# Nanobody swaps against a Mesorhizobium pentapeptide repeat protein

Target sequence: MRAREIQRSNFQGANLTNVDFTKAELGRAQFHDADISGSRFSFANLARADFRGATFTAPIDFDRAFFFLTRIEGVDLSNSAGLSQWQLNMACGDARTELPSGLTRPEDWPCQFQQE

Starting nanobody: EVQLVESGGGLVQPGGSLRLSCTASGMISYILKMGWYRQAPGNQRELAATISINGRIKYADSVKGRFTISRDKNTVYLQMNSLKPEDTAVYYCHLELVTPSFYKLSYWGQGTQVTVSS

Folding the sequences together gives this model.
């Protein structure tokens, strides 16, 4: 399944297993409690998308996805493919966020927005 | 095309206050940070204050405790209190953007003069 133009979508609690979001416009999309196992977000625009509470029982492909202020607090990303340090440096995670080997938590976590 | 419009500079007595503002307009996609740099005559341009999109604030040691940076969407402010003659400089607004293709873009304002003298 391919879903390219779903900005501001609410996927809370959805079954999104093995979905092809390659190059999808997912700005501000809500993935709370969604099952996104096996899905591909390669080159997707995930600016301000929210992955808190999403479940990953199979690998997720994030190769070159745009993680600008993407909410990943408490998310276990250790079984993700294609993540780079610069993606994490733009994202919002915390001490509970788990990362693939070779990546480090940015010192700017957690994000301090809310004054906007 | 991005434009930065600064205001709030001027002449003030030592101990006085000024509030600078800078509004970014045009094709503003993803702001990484906004800030203020300053350059006194004969000196290099130096950081005064920055605020990152994730809320992290950084001040030069020389202004810490006297200056306060804040941001409201595409506008950045610098509240300057307890001004000293050493704060006399041209203050430049700085904007750093990132694109979804991961290019960083940097923009500067024309500068606004702040003069602190008795």

The target was a pentapeptide repeat-containing protein from an unclassified Mesorhizobium, possibly just one domain of it. The site spanned loops carrying F66, F68 and L69, a helical stretch including W86 and M90, and a loop from E107 to Q112. The starting nanobody met it with Y30 and L32 in CDR1, I53 and N54 in CDR2, and V98, P100 and F102 in CDR3.

All structures and binding effects here were computed, not measured. Each mutant was built on and compared with the template, meaning the best design up to that point. Numbering is sequential along each chain, and swaps always refer to the nanobody.

## L32M + N54D

L32 lay against target F68, while N54 touched target C111 and made a backbone-to-backbone hydrogen bond with Q112. As I read the prediction, L32M + N54D was a large loss for binding. The mutant could not be placed reliably on the target. An aspartate might have repelled target D108, but that remained a guess.

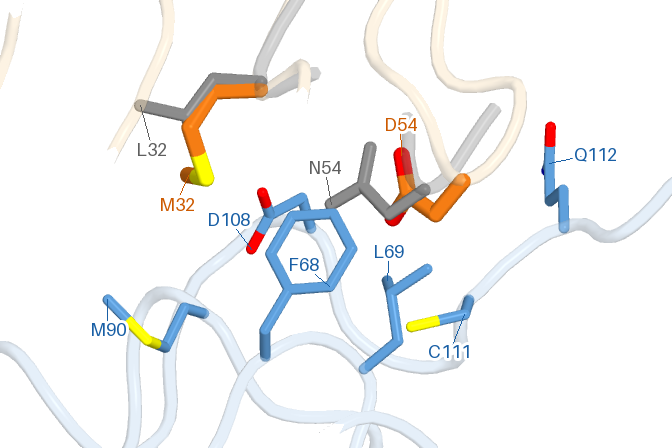
N54D and L32M near target F68, D108 and C111, with old side chains gray, new ones orange and target residues blue. Only one of the repeated predictions is pictured each time, with dashes for its possible hydrogen bonds; a bond that most other predictions lack is treated as absent in the text.

## N54G + V98W

These swaps removed the side chain beside target C111 and enlarged V98, which rested on target F66 and F68. In summary, the pair was a major predicted setback. No trustworthy binding geometry emerged, so crowding by the tryptophan could not be told apart from loss of the asparagine.

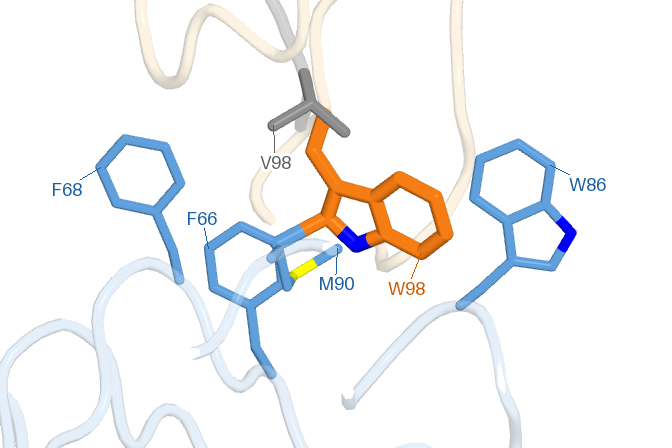
V98W with target F66, F68, W86 and M90.

## I51Y + I53L

In CDR2, I51 had no lasting contact, and I53 touched target F68 and L69. The computed effect on binding was an improvement, and the mutant became the template. L53 kept both partners and added target M90, although N54 lost its backbone bond to target Q112. Leucine branches farther from the backbone, which may have suited this hydrophobic patch. Y51 stayed off the target, but an indirect contribution was possible.

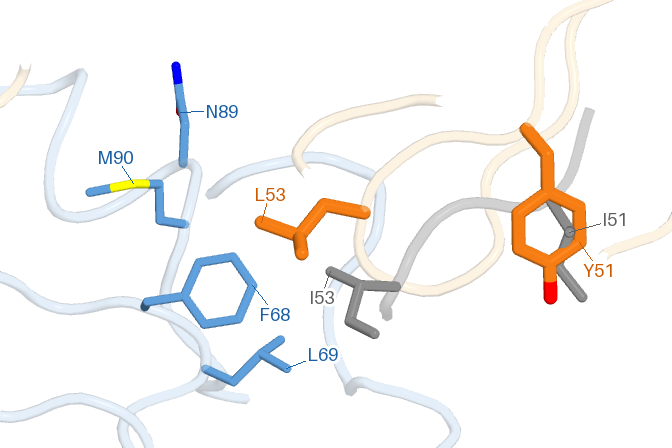
I53L and I51Y with target F68, L69 and M90.

## N54H

N54 now hydrogen-bonded to target D108 and touched C111. The modelled interface of N54H was better than the template's, and the swap was kept. H54 lay against target D108 and C111, bonded to the backbone of N89 and A91, and restored the backbone link to Q112. Nanobody R56 also reached target D108, and V98 reached M90. The imidazole ring probably helped by offering both a flat packing surface and hydrogen-bonding nitrogens.

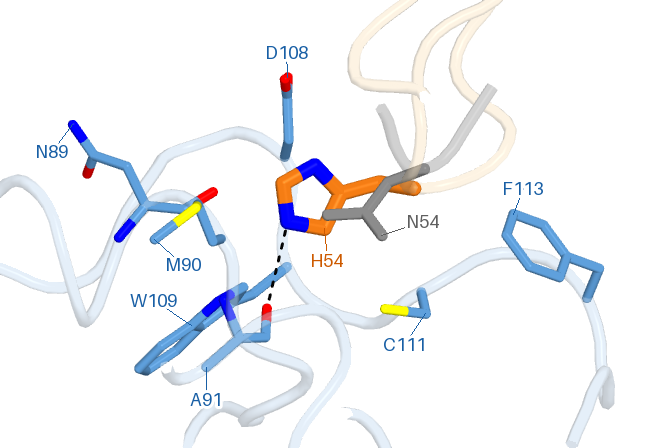
N54H among target N89, A91, D108 and C111.

## S52N + R56Y + Y103E + K104R

In CDR2, S52 grazed target D108 and R56 leaned on it. In CDR3, Y103 had no regular partner and K104 lay on target W86. To my eye the set was a predicted gain, and all four swaps entered the template.

N52 hydrogen-bonded to target D108, and H54 gained bonds to that residue's side chain and backbone. Y56 packed against target D108 and Q112, bonding to Q112 and the backbone of W109 and P110. R104 stayed on target W86, and E103 made no persistent contact. The richer CDR2 network was the likely reason, though no swap was isolated.

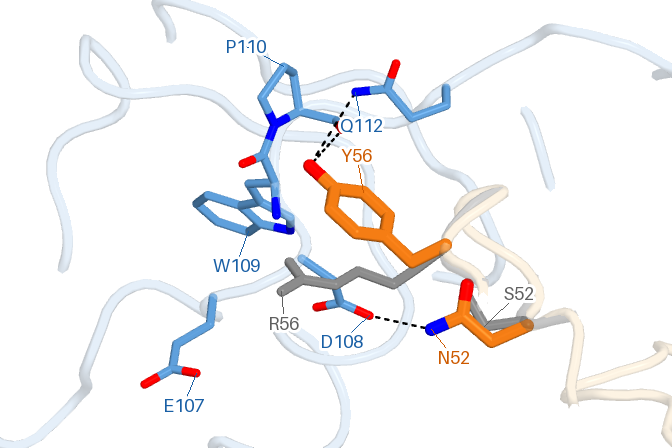
R56Y and S52N with target D108, W109, P110 and Q112.

## I31F + L32Y + G55N + Y56F

I31 brushed target F68, L32 now touched M90, G55 skimmed Q112, and Y56 bonded to the W109–Q112 stretch. Overall, the prediction was a setback. F31 changed little, Y32 shifted to target W86, and N55 gained a bond to the Q112 backbone. F56 kept only its packing on target D108, while nanobody V98 and F102 left M90. The missing tyrosine hydroxyl plausibly cost more than N55 supplied.

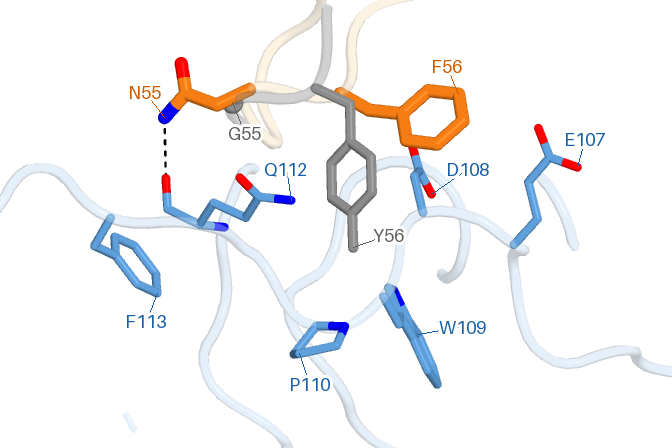
Y56F and G55N with target D108, W109, P110 and Q112.

## G55A + F102N

G55 had little contact with target Q112, while F102 covered R64, F66 and M90. Judged against the template, predicted binding was reduced. A55 settled against target Q112, but N102 only skimmed its surroundings, and Y56 lost both bonds to the target backbone. A small amide was probably a poor substitute for a ring on this largely nonpolar surface.

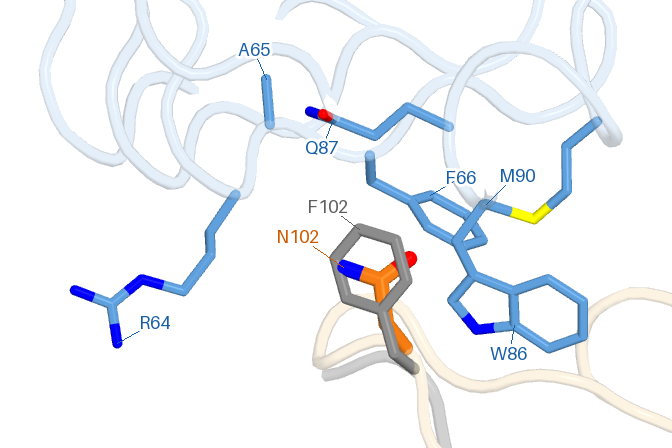
F102N with target R64, F66, W86 and M90.

## H54R

H54 bonded to target A91, D108 and Q112 and touched C111. The interface of H54R was computed to be worse than the template's. R54 formed a salt bridge with target D108 and kept the packing, but bonded to the backbone of N89 instead of A91. The contacts did not clearly explain the drop; perhaps the flexible arginine fitted less snugly than the compact ring.

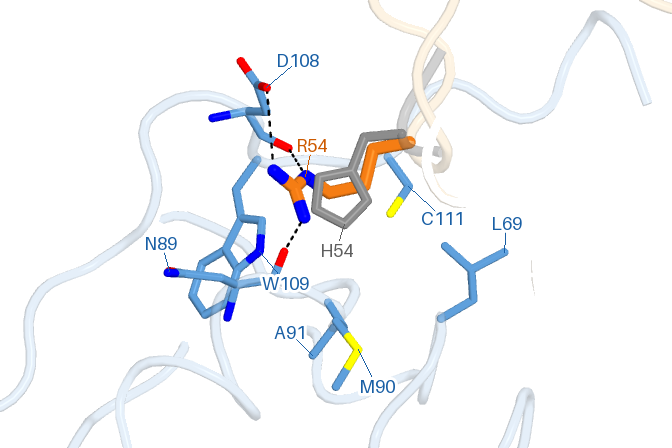
H54R among target N89, A91, D108 and C111.

## N52S + L53F + H54N + F102D

N52 and H54 both bonded to target D108, L53 touched F68, L69 and M90, and F102 covered R64, F66 and M90. I read the prediction as a loss. F53 kept the leucine's partners, but S52 disengaged, N54 lacked the bonds to the target's A91 and D108 backbone, and D102 made only glancing contact. Both the polar network and the hydrophobic packing appeared to suffer.

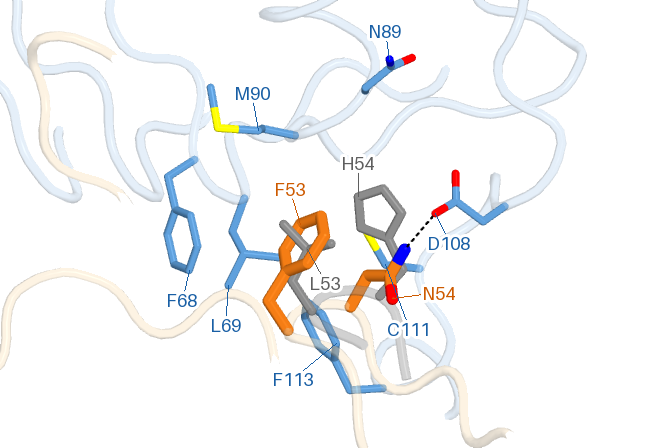
H54N and L53F with target F68, L69, M90, D108 and C111.

## Y30F + Y51M + N52S + P100V

Y30 bonded to target N45 and lay on A47, F66 and F68. Y51 had no partner, N52 bonded to target D108, and P100 touched F66. Taken together, the swaps were a computed step backward. F30 kept the packing without the bond, M51 stayed clear, and V100 added target N45. S52 and H54 both lacked bonds to target D108, suggesting that N52 had helped position the histidine.

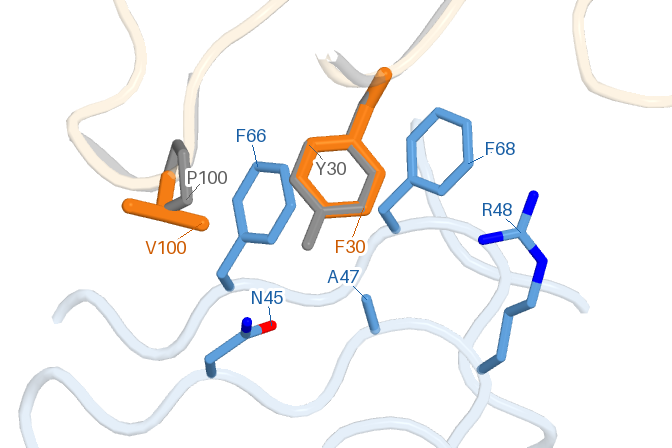
Y30F and P100V with target N45, A47, F66 and F68.

## Y30A + Y56W

These swaps replaced two tyrosines, one bonded to target N45 and the other to W109, P110 and Q112. The modelled effect on binding was a reduction. A30 still touched target F66 and F68 but lost N45 and A47. W56 kept its packing and bonded to the backbone of target D108 and P110, giving up the bonds to W109 and Q112. Either swap could have been responsible.

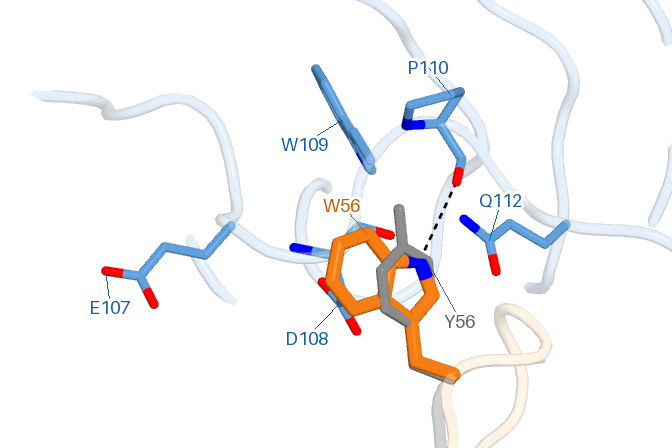
Y56W with target D108, W109, P110 and Q112.

## N52W + G55T + Y56H + R104V

N52, G55 and Y56 faced the target's D108–Q112 stretch, and R104 lay on W86. The predicted interface was far worse than the template's. W52 still bonded to target D108, T55 touched C111 and Q112, and V104 stayed on W86. However, H56 lost all of the tyrosine's bonds, and H54 lost its own to target A91 and D108. Bulkier neighbours may have displaced H54.

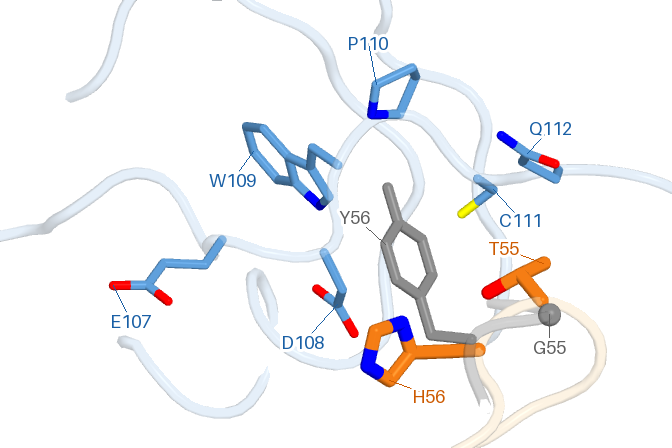
Y56H and G55T with target D108, C111 and Q112.

## Y30L + I31L + Y51H + F102L

Y30 and F102 both touched target F66, I31 brushed F68, and Y51 made no regular contact. The way I see it, this was a heavy predicted loss. L30 gave up target N45 and A47, and L102 gave up R64 and M90, while positions 31 and 51 behaved as before. Leucine was hydrophobic but apparently lacked the reach of the rings.

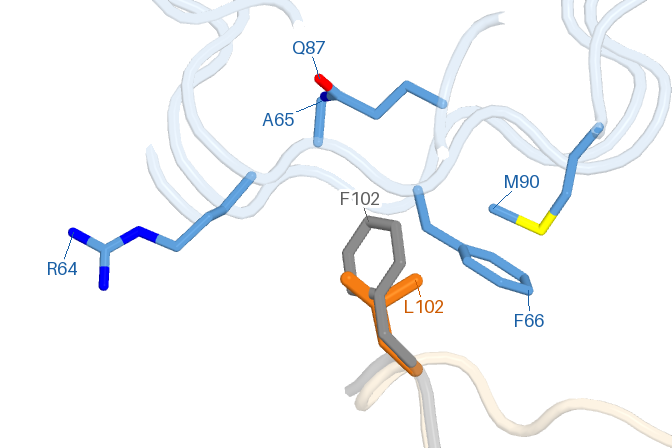
F102L with target R64, F66 and M90.

## V98F + T99I + F102S + R104V

In CDR3, V98 touched target F66, F68 and M90, T99 grazed F66, F102 covered R64, F66 and M90, and R104 met W86. The prediction amounted to a severe setback. F98 traded target F68 for W86, and the other three new residues held no contact. Nanobody Y30 also lost target N45 and A47, so the disturbance seemed to spread beyond CDR3.

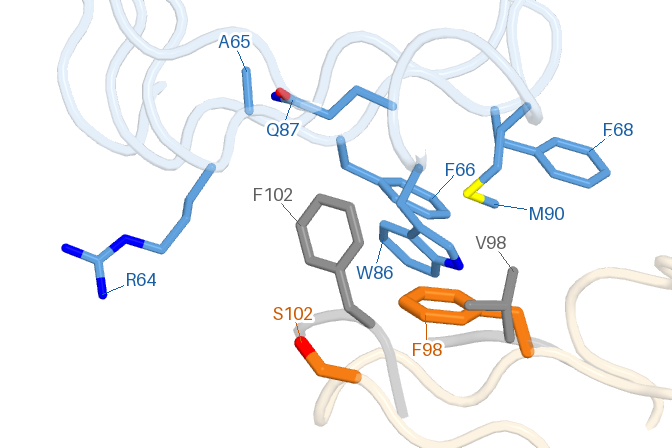
V98F and F102S with target F66, F68, W86 and M90.

## I31F + G55R + Y56G + F102W

I31 and G55 lightly touched target F68 and Q112 respectively, Y56 bonded to the W109–Q112 stretch, and F102 lay on R64, F66 and M90. Against the template, computed binding fell sharply. R55 formed a salt bridge with target D108, and W102 spread over F66, F67, W86, Q87 and M90. But G56 made no bonds, N52 lost target D108, and L53 left F68 and M90. The new contacts apparently could not offset the disruption of CDR2.

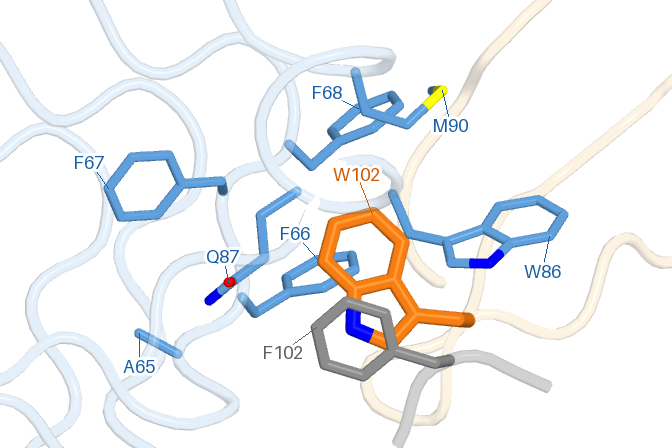
F102W with target F66, F67, W86, Q87 and M90.

## H54N + Y56R

Both positions, which had flanked target D108 and bonded to nearby backbone, returned to their starting residues. The modelled interface was much poorer than the template's. N54 kept bonds to target D108 and Q112, but R56 merely rested on D108, and nanobody N52 lost its bond there. This suggested that the three CDR2 side chains worked as a unit.

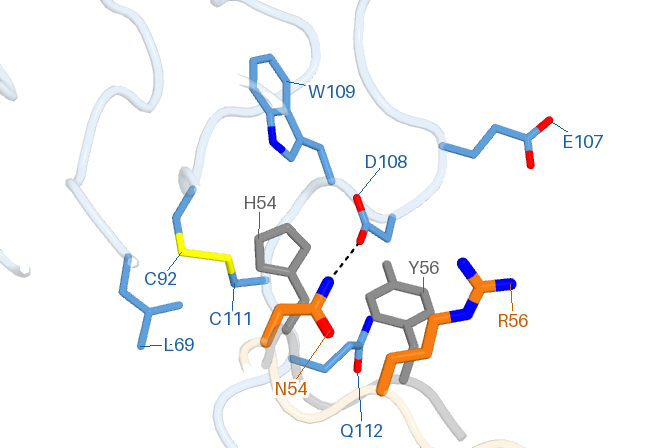
H54N and Y56R with target D108, W109, C111 and Q112.

## Y30F + I31L + L32P + R104K

Y30 bonded to target N45, I31 grazed F68, L32 touched M90, and R104 lay on W86. In my reading, the prediction was a large loss. F30 lacked the bond, P32 left target M90, and K104 had only faint contact with W86. Proline may also have distorted the CDR1 backbone.

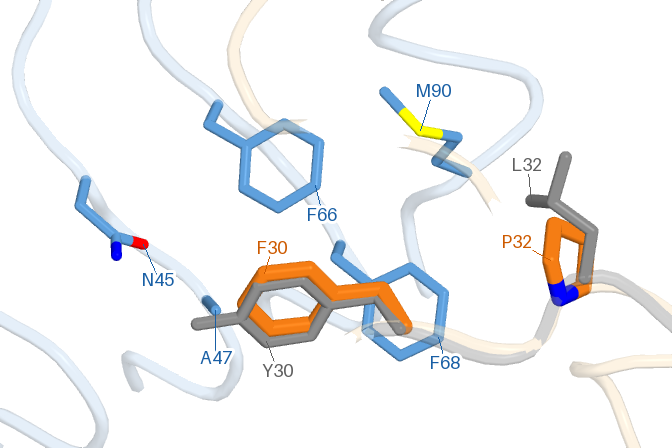
Y30F and L32P with target N45, F66, F68 and M90.

## Y56I + T99D + P100L + F102W

Y56 bonded to the target's W109–Q112 stretch, while T99, P100 and F102 all met F66, T99 only lightly. In sum, this was a major computed setback. I56 made no hydrogen bonds, D99 and L100 were disengaged, and W102 shifted to target F43, N45 and F66. Removing the proline may have let CDR3 rearrange.

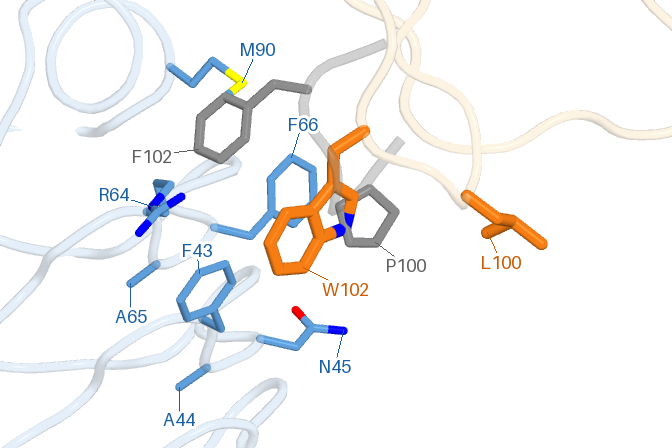
F102W and P100L with target F43, N45, F66 and M90.

## The best design

The best design carried I51Y + S52N + I53L + N54H + R56Y + Y103E + K104R. It was predicted to bind far better than the start, with a confidently modelled interface.

Final nanobody: EVQLVESGGGLVQPGGSLRLSCTASGMISYILKMGWYRQAPGNQRELAATYNLHGYIKYADSVKGRFTISRDKNTVYLQMNSLKPEDTAVYYCHLELVTPSFERLSYWGQGTQVTVSS

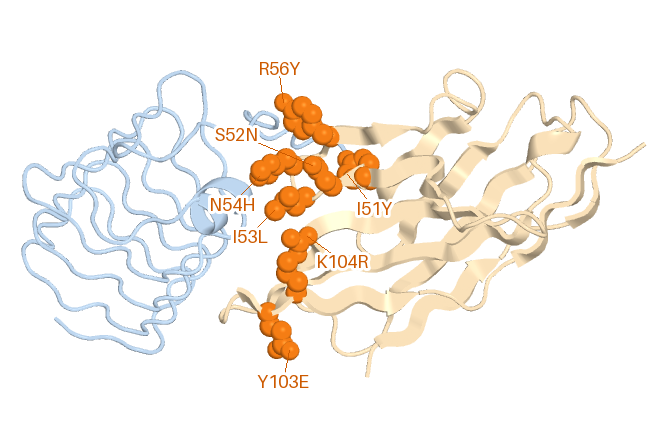
The final complex, with the target pale blue, the nanobody pale orange and side chains that differ from the start as orange spheres.

## What this target wanted

The predictions favored hydrophobic cover over target F66, F68, L69 and M90, supplied by nanobody L32, L53, V98, P100 and the ring of F102. At the edges, they favored a tyrosine at 30, able both to pack and to bond to target N45, with R104 resting on target W86.

Around target D108–Q112, they favored hydrogen-bonding side chains of the right shape: the amide of N52, the imidazole of H54 and the phenol of Y56. The evidence was firmest for H54, which beat both asparagine and arginine in single swaps. Other preferences rested on combined swaps, and Y51 and E103 had no evident role at the interface.

The predictions argued against trading this network for a salt bridge to target D108, removing the hydroxyls of Y30 or Y56, putting a small or polar residue at 102, or enlarging V98.